Researcher: How does a small helical binder grip a beta sheet whose exposed face is rich in serine and threonine, small polar side chains that water already satisfies? That is the problem on this Calx-beta domain-containing protein.

The target sequence: MRSLRSYLLIGLTLSLTIALFSCSKSKDNPGPGPGQPGNKTMKFTLTTTGLQAADDFSLTVTGSDIQATATTLFKVNGILQNNQKVITISKAQLMAGQVVIETLPLYTVSISAGGFSGTAGHSFTFKLEPVINGAAQTVVNKTITTTAYADTFTFN

The starting 64-residue minibinder: SRRESIRRIFEKYGYDEEAARIFLAADPSGLSLEDIDRALRPFRFATPEKQREPVRTLARVLRQ

Folding the sequences together gives this model.
């Protein structure tokens, strides 16, 4: 009993000490932050509300590590997308629920979204929640009507 | 040829010749024709300006 509580207290204290005294212990650094040079892990949570079978909507996701050598870049809902530098998130996937894209270490990610409402007077919404190296970024919210929608979002 | 096949995908989705030239100048040899088709489909009804921006981004990100 004592050793489990002691281990937790020692672990917590050591973590706090490292954060306060040694910002330069490179082995334990979490990697570059958003907008900094270098590869980062990123997570994108995609949701839609009101998307219907008559609507048109999909996203294209691509990216690159800083050296531009990697060919396996993304997981979609926990499933690794082998040798696919470009992946598509379909209307069917978005209608089935949220879609979570996780990246391997990448320098840049581009998410392109396009579509339209298929029914006069109908609209649906799209939300994109980006997280870069654990830091939440500005959330994207869009309302899509019968007017054709197209947008591209780049994350470094 | 692969270049001709790529041009046909651009034509199929209504992209203009400028968009096709931008993409082909980047020479993204690592992509299958299926990947290119999927990447271009979302913008098939957008204006030429709105179509070219995703094409420029795709070409830049997939550089050779």
């Amino acid at each position: 009993m004592r050793s489990l509580r002691s281990y937790l207290l020692i672990g917590l204290t050591l973590s706090l000490t490292i954060a306060l005294f040694s910002c330069s212990k490179s082995k334990d650094n979490p990697g570059p932050g958003p907008g900094q040079p270098g590869n980062k892990t990123m997570k994108f949570t995609l949701t839609t509300t009101g998307l219907q079978a008559a609507d048109d909507f999909s996203l294209t996701v691509t990216g690159s590590d800083i050296q531009a050598t990697a060919t396996t870049l993304f997981k979609v809902n926990g499933i690794l997308q082998n040798n696919q530098k470009v992946i598509t998130i379909s209307k069917a996937q978005l209608m089935a629920g949220q879609v979570v894209i996780e990246t391997l270490p990448l320098y840049t990610v581009s998410i392109s979204a396009g579509g339209f409402s298929g029914t006069a007077g109908h609209s649906f919404t799209f939300k994109l929640e980006p997280v870069i190296n654990g830091a939440a970024q500005t959330v994207v919210n869009k309302t899509i009507t019968t007017t054709a929608y197209a947008d591209t979002f780049t994350f470094n | 040829s692969r270049r001709e096949s790529i041009r046909r995908i651009f034509e199929k989705y209504g992209y203009d010749e400028e968009a096709a030239r931008i993409f082909l100048a980047a020479d993204p040899s690592g992509l299958s024709l299926e990947d290119i088709d999927r990447a271009l489909r979302p913008f098939r009804f957008a204006t030429p300006e709105k179509q070219r921006e995703p094409v420029r981004t795709l070409a830049r990100v997939l550089r050779q």

Modeller: Every complex here is a computed model, and every binding outcome is predicted rather than measured.

Researcher: Substitutions always refer to the binder. In its fourth helix, Pro54 grazes target Thr152 and Thr57 rests against it. Are p.Pro54Met and p.Thr57Glu a gain-of-affinity pair?

Modeller: No, predicted affinity falls sharply, and the mutant has no reliable placement. Disturbing the contact with target Thr152 may matter, but neither substitution is isolated.

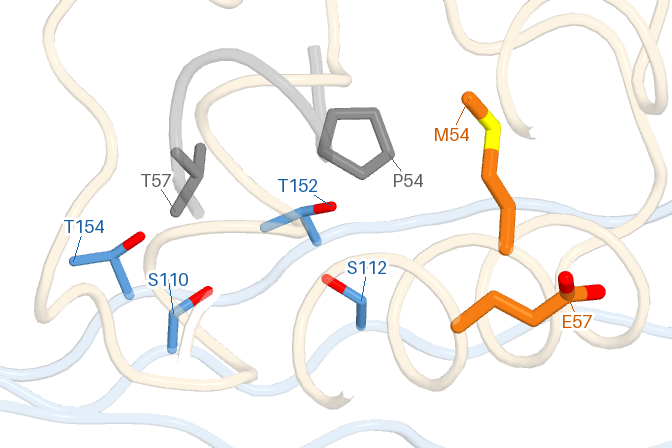
Substitutions p.Pro54Met and p.Thr57Glu overlaid on the earlier pose, with old side chains gray, new ones orange, and target Ser110, Ser112, Thr152 and Thr154 blue. Here and below, any dashes link polar atoms that lie close in one sampled model; the text counts only contacts that most of the models share.

Researcher: In a binder loop, Arg44 forms a salt bridge with target Asp56, and Phe45 lies against target Phe116. Do p.Arg44Met and p.Phe45Thr strengthen the hold?

Modeller: No, predicted binding weakens and the pose becomes uncertain. Removing both a charge pair and an aromatic contact is the likely cost.

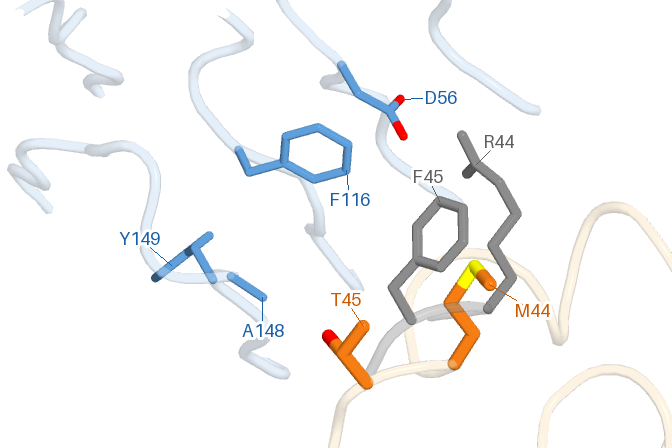
Substitutions p.Arg44Met and p.Phe45Thr, with target Asp56 and Phe116.

Researcher: Binder Asp35, in helix three, contacts target Val86; Leu62, in helix four, skims target Thr62, Lys85 and Val86. Would p.Asp35Glu with p.Leu62Phe be a gain or a loss?

Modeller: A predicted gain, and both enter the working design. Glu35 hydrogen-bonds to the backbone of target Lys85, while Phe62 settles against target Thr62 and Lys85. Elsewhere, binder Lys50 gains a salt bridge to target Asp151. Longer reach and a broader side chain plausibly help, though their shares are unknown.

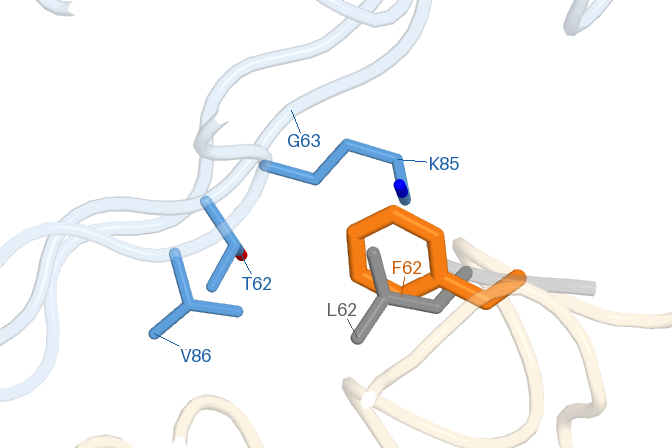
Substitution p.Leu62Phe, with target Thr62, Lys85 and Val86.

Researcher: Binder Pro54 now brushes target Ser112 and Thr152, and Thr57 brushes target Ser110 and Thr152. If the working design acquires p.Pro54Phe and p.Thr57Ser, which way does binding move?

Modeller: Steeply downward, the predictions say, with no dependable pose. Such light contacts do not explain so large a loss.

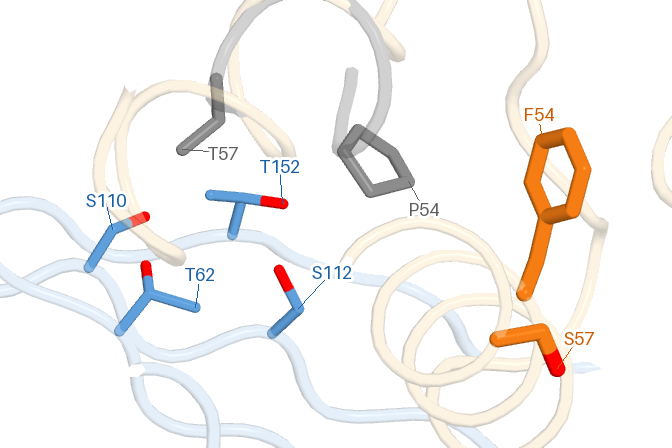
Substitutions p.Pro54Phe and p.Thr57Ser overlaid on the earlier pose, with target Ser110, Ser112 and Thr152.

Researcher: Binder Glu35 bonds to the backbone of target Lys85, while Pro54 hardly meets the sheet. Do p.Glu35Ser and p.Pro54Arg raise affinity?

Modeller: No, predicted affinity is about unchanged, so neither is kept. Arg54 hydrogen-bonds to target Thr60, Ser110 and Ser112, but Ser35 loses the backbone bond. The effects may cancel.

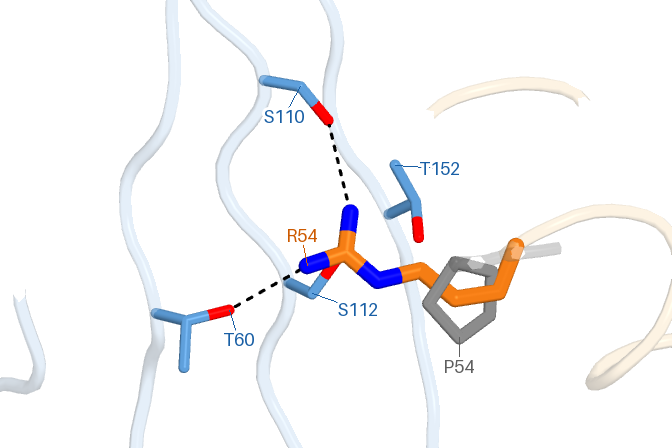
Substitution p.Pro54Arg, with target Thr60, Ser110 and Ser112.

Researcher: Binder Glu53, in helix four, sits near the like charge of target Asp151, and Thr57 skims target Ser110 and Thr152. Do p.Glu53Thr and p.Thr57Leu tighten the grip?

Modeller: No, modelled binding gets much weaker. Both new side chains only graze the sheet, binder Lys50 loses its salt bridge, and binder Val61 loses its packing against target Gly63 and Thr108. Those losses may outweigh any relief from repulsion.

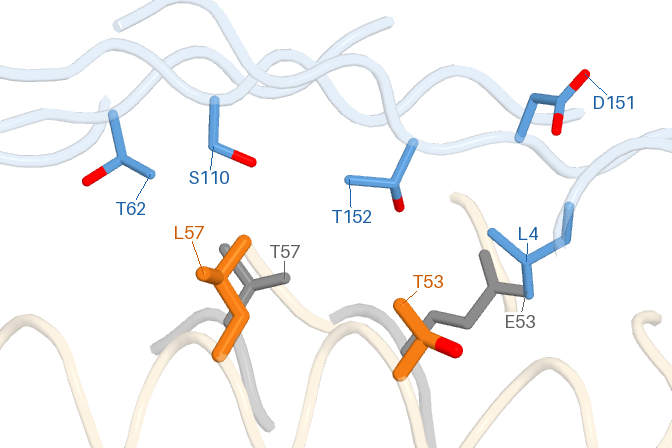
Substitutions p.Glu53Thr and p.Thr57Leu, with target Ser110, Asp151 and Thr152.

Researcher: Binder Pro42, in a loop, rests on target Thr60, and Arg60, in helix four, just reaches target Thr154. Would p.Pro42His with p.Arg60Ser be a gain or a loss?

Modeller: A large predicted loss, without a trustworthy pose. Proline restricts the backbone, so replacing it may unsettle the loop, although either substitution could contribute.

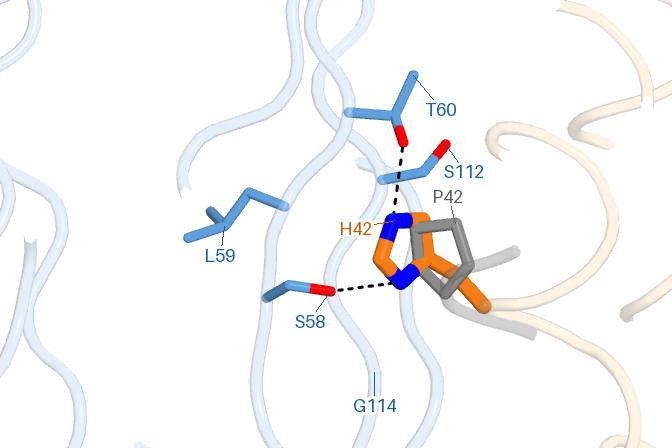
Substitution p.Pro42His, with target Ser58, Leu59 and Thr60.

Researcher: Suppose p.Thr57Arg alone replaces the threonine that lightly touches target Ser110 and Thr152. Where does binding go?

Modeller: Far downward in the prediction, and no clear pose emerges. This isolates position 57: threonine's compact, branched shape may fit the sheet in a way its sparse contacts understate.

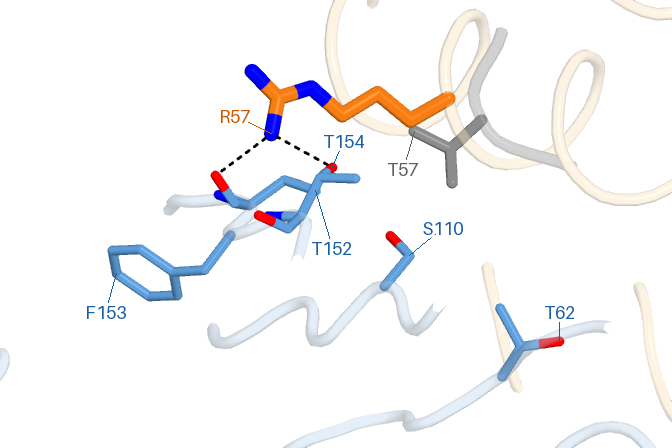
Substitution p.Thr57Arg, with target Ser110, Thr152 and Thr154.

Researcher: Binder Arg38, in helix three, hydrogen-bonds to target Gln84 and the backbone of target Val86. Is p.Arg38Glu a gain-of-affinity substitution?

Modeller: No, it greatly reduces predicted affinity. Glu38 bonds to target Thr88 instead, and binder Glu35 loses its backbone bond. Placing another negative charge a helical turn from Glu35 may disturb this patch.

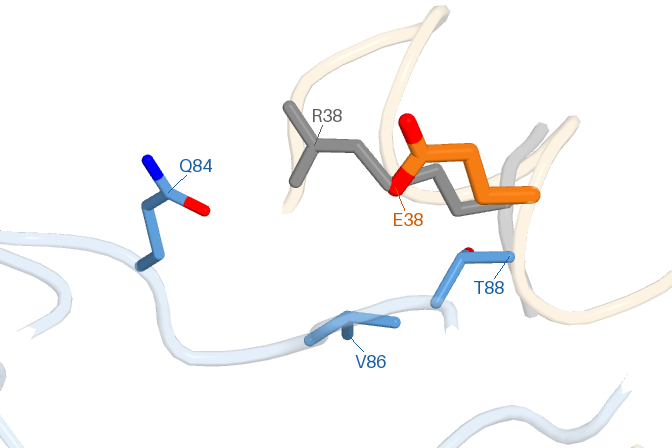
Substitution p.Arg38Glu, with target Gln84, Val86 and Thr88.

Researcher: Binder loop residue Phe43 lies across target Ser112, Ala150 and Asp151. Binder Lys50, in helix four, bonds to that alanine's backbone and pairs with that aspartate. Do p.Phe43Tyr and p.Lys50Leu strengthen binding?

Modeller: No, expected binding is far weaker, and the placement is unresolved. Leucine cannot make the salt bridge, and tyrosine's hydroxyl may fit poorly; either could be responsible.

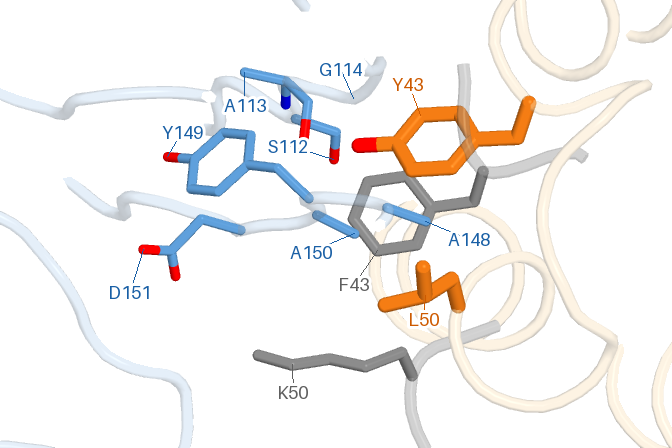
Substitutions p.Phe43Tyr and p.Lys50Leu, with target Ser112, Ala150 and Asp151.

Researcher: Would p.Pro42Gln alone, replacing the proline against target Thr60, be a gain or a loss?

Modeller: A large computed loss, with no convincing pose. This supports the inference that the loop depends on proline's rigidity or ring shape.

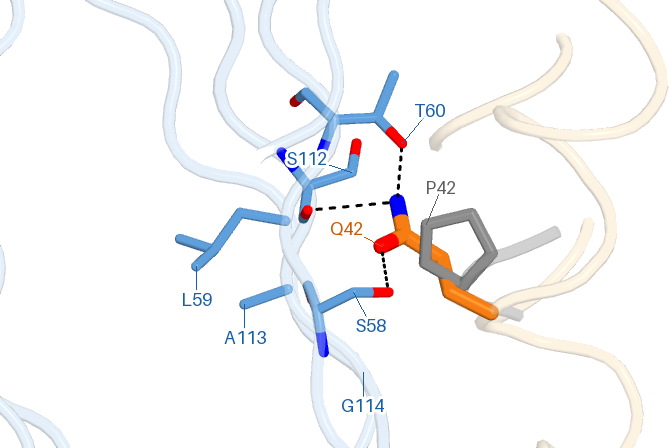
Substitution p.Pro42Gln, with target Ser58, Leu59 and Thr60.

Researcher: With binder Glu53 near target Asp151 and Thr57 grazing target Ser110 and Thr152, which way would p.Glu53Gln plus p.Thr57Ser move binding?

Modeller: Downward, by prediction. Yet Gln53 hydrogen-bonds to the backbone of target Thr152, and Ser57 to target Ser110. The contacts do not explain the loss, though new hydrogen bonds often merely replace bonds to water.

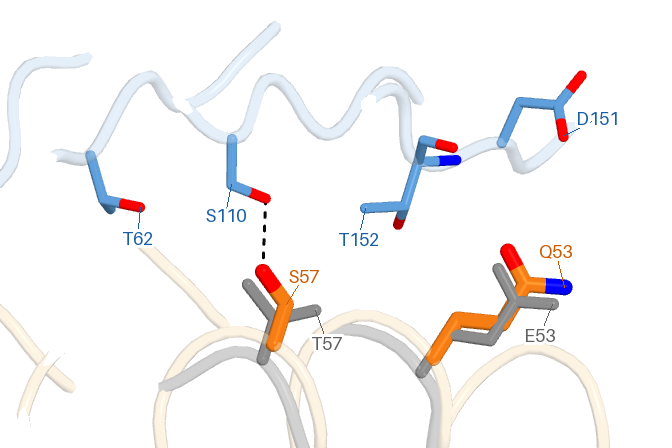
Substitutions p.Glu53Gln and p.Thr57Ser, with target Ser110, Asp151 and Thr152.

Researcher: Binder Arg41, in helix three, skims target Ser58, and Pro54 skims target Ser112 and Thr152. Are p.Arg41Leu and p.Pro54Gly a gain-of-affinity pair?

Modeller: Yes, predicted affinity improves, and both join the working design. Leu41 still only grazes target Ser58, and Gly54 makes no lasting contact. However, binder Arg38, Pro42 and Thr57 gain packing against target Val86, Ala113 and Thr152, respectively. The benefit may come indirectly from how the binder sits.

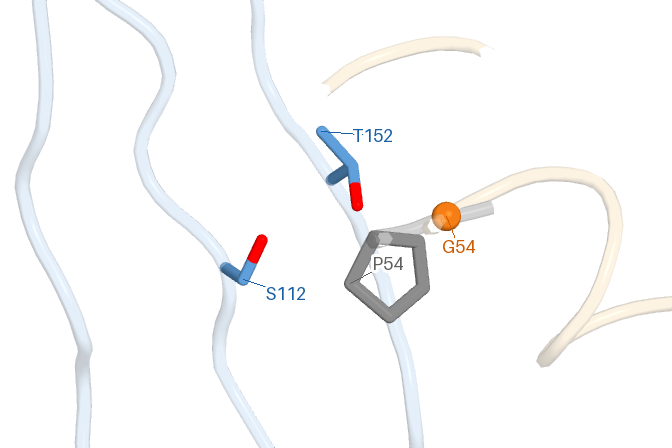
Substitution p.Pro54Gly, with target Ser112 and Thr152.

Researcher: Binder Ile22, in helix two, has no persistent target contact. Does p.Ile22Leu strengthen the hold?

Modeller: No, predicted binding stays roughly where it is, and Ile22 remains. Leu22 also lacks a steady contact, so this conservative swap probably leaves the interface alone.

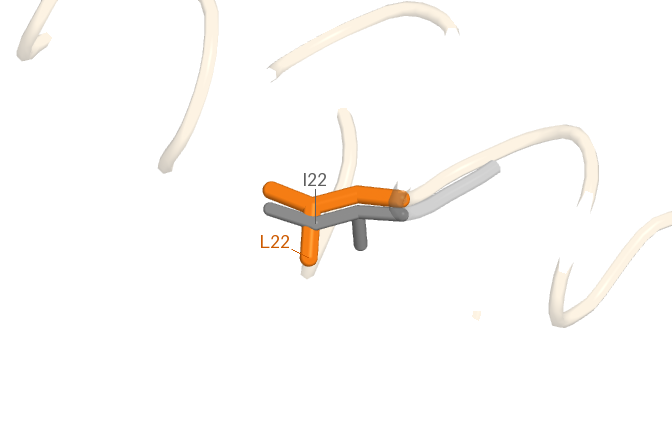
Substitution p.Ile22Leu, with no target residue close enough to draw.

Researcher: Binder Arg38 contacts target Thr60, Gln84 and Val86, while terminal Gln64 bonds to target Ser64 and rests on target Ala68. Would p.Arg38Leu with p.Gln64Lys be a gain or a loss?

Modeller: A predicted loss. Leu38 retains only its backbone's bond to target Thr60, and Lys64 just brushes target Ala68. Lost contacts at either position could account for it.

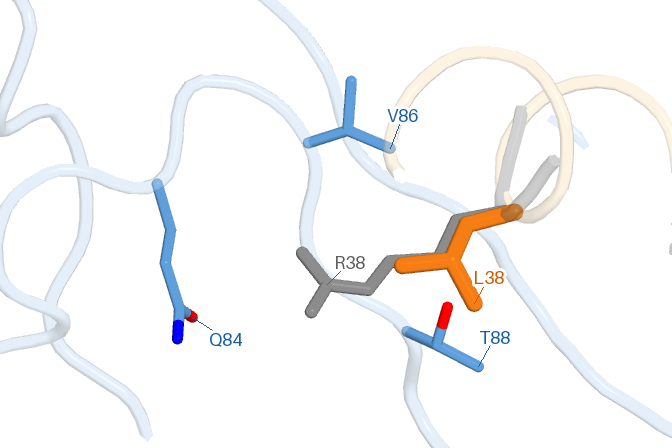
Substitution p.Arg38Leu, with target Gln84, Val86 and Thr88.

Researcher: Binder loop residue Leu31 leans on target Lys85, and Lys50 engages target Ala150 and Asp151. If the working design acquires p.Leu31Phe and p.Lys50Arg, where does binding move?

Modeller: Downward is the expectation. Phe31 adds contact with target Val86, and Arg50 keeps the salt bridge but loses the backbone bond to target Ala150. Lysine's geometry may matter alongside its charge, though the pair leaves that unproven.

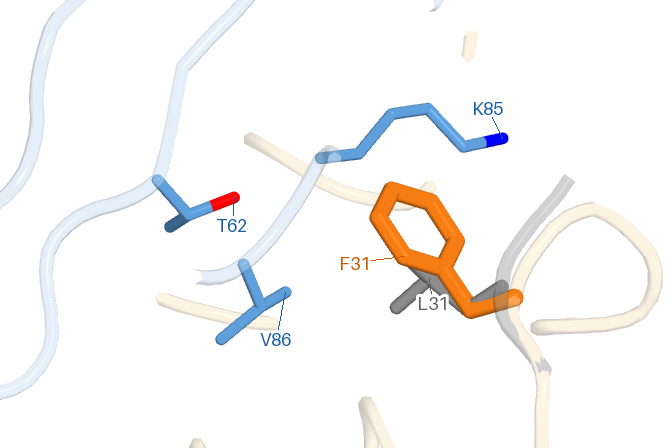
Substitution p.Leu31Phe, with target Lys85 and Val86.

Researcher: Binder Thr57 sits against target Thr152, and Val61, a turn along, against target Thr62 and Gly63. Do p.Thr57Ser and p.Val61Ala improve affinity?

Modeller: No, computed affinity drops sharply. Ser57 keeps its packing and bonds to target Ser110, but Ala61 only skims the sheet. Trimming both branched side chains probably loosens the fit.

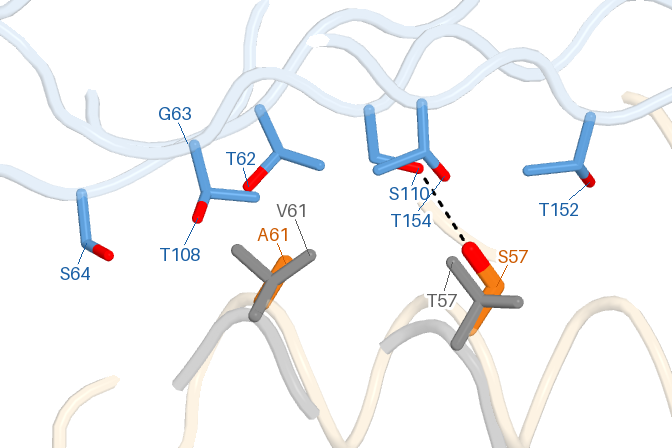
Substitutions p.Thr57Ser and p.Val61Ala, with target Thr62, Gly63, Ser110 and Thr152.

Researcher: Binder Gly54 has no stable target contact. Does p.Gly54Leu strengthen binding?

Modeller: Yes, predicted binding strengthens, and Leu54 enters the working design. It lightly touches target Ser112 and Thr152, while binder Lys50 gains packing against target Ala150. Leucine favors a helix more than glycine does, which may help. Methionine and phenylalanine here come paired with changes at 57, so their losses need not conflict with this.

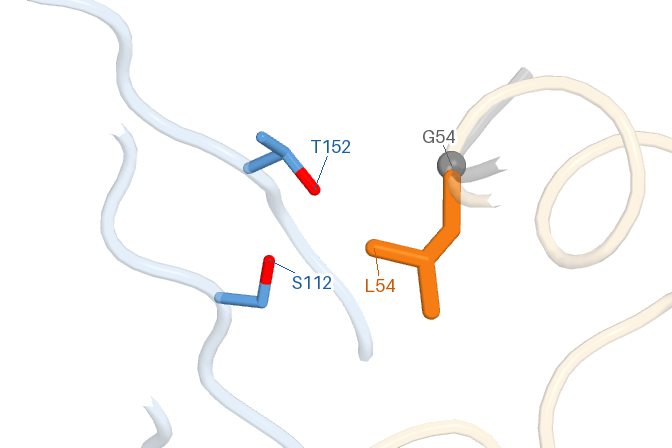
Substitution p.Gly54Leu, with target Ser112 and Thr152.

Researcher: Binder Arg38 now bonds to the backbone of target Val86. Would p.Arg38Leu alone be a gain or a loss?

Modeller: Neither, as predicted, so Arg38 stays. Leu38 rests against target Thr88, and binder Pro42 and Phe43 gain packing that may offset the lost bond. Arginine therefore seems dispensable in this setting.

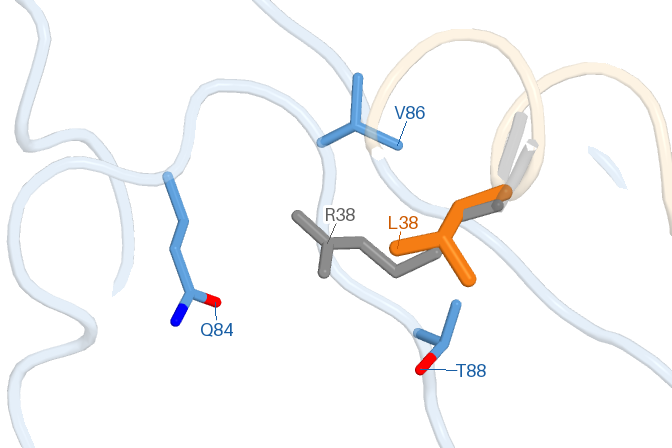
Substitution p.Arg38Leu, with target Gln84, Val86 and Thr88.

Researcher: Which design comes out best overall?

Modeller: The one carrying p.Asp35Glu, p.Arg41Leu, p.Pro54Leu and p.Leu62Phe relative to the start. Its predicted binding is far better, and its interface is modelled with confidence.

Its sequence: SRRESIRRIFEKYGYDEEAARIFLAADPSGLSLEEIDRALLPFRFATPEKQRELVRTLARVFRQ

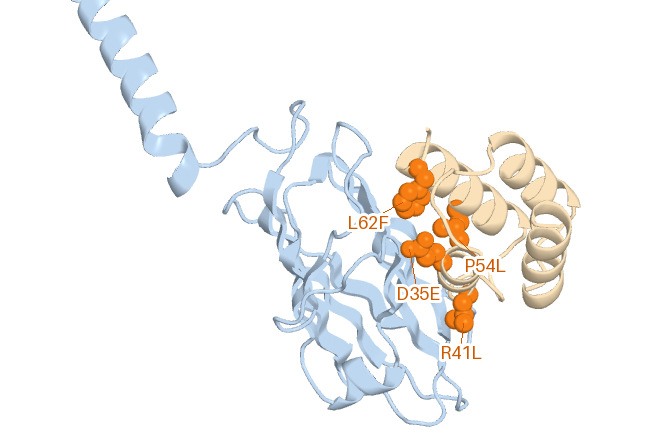
The whole final complex, with the target pale blue, the binder pale orange, and side chains differing from the start as orange spheres.

Researcher: What does this target want from a binder?

Modeller: The predictions favor close packing on the sheet, supported by well-placed polar bonds. In the binder's loop, that means Pro42 against target Leu59 and Thr60, Phe43 across target Ser112, Ala150 and Asp151, and Phe45 against target Phe116. Positive side chains at binder 44 and 50 pair with target Asp56 and Asp151. Around target Lys85 and Val86, the favored arrangement combines hydrogen bonds from binder Gly30 and Glu35 with hydrophobic packing from Leu31 and Phe62. In helix four, it has leucine at 54 and compact, branched Thr57 and Val61.

Much of this rests on paired substitutions. The clearest predicted warnings, from single ones, are glutamine at binder 42, arginine at 57 and glutamate at 38. Every mutant that replaces Thr57 fares worse, and an added hydrogen bond is no assurance of better predicted binding when it comes at the expense of fit.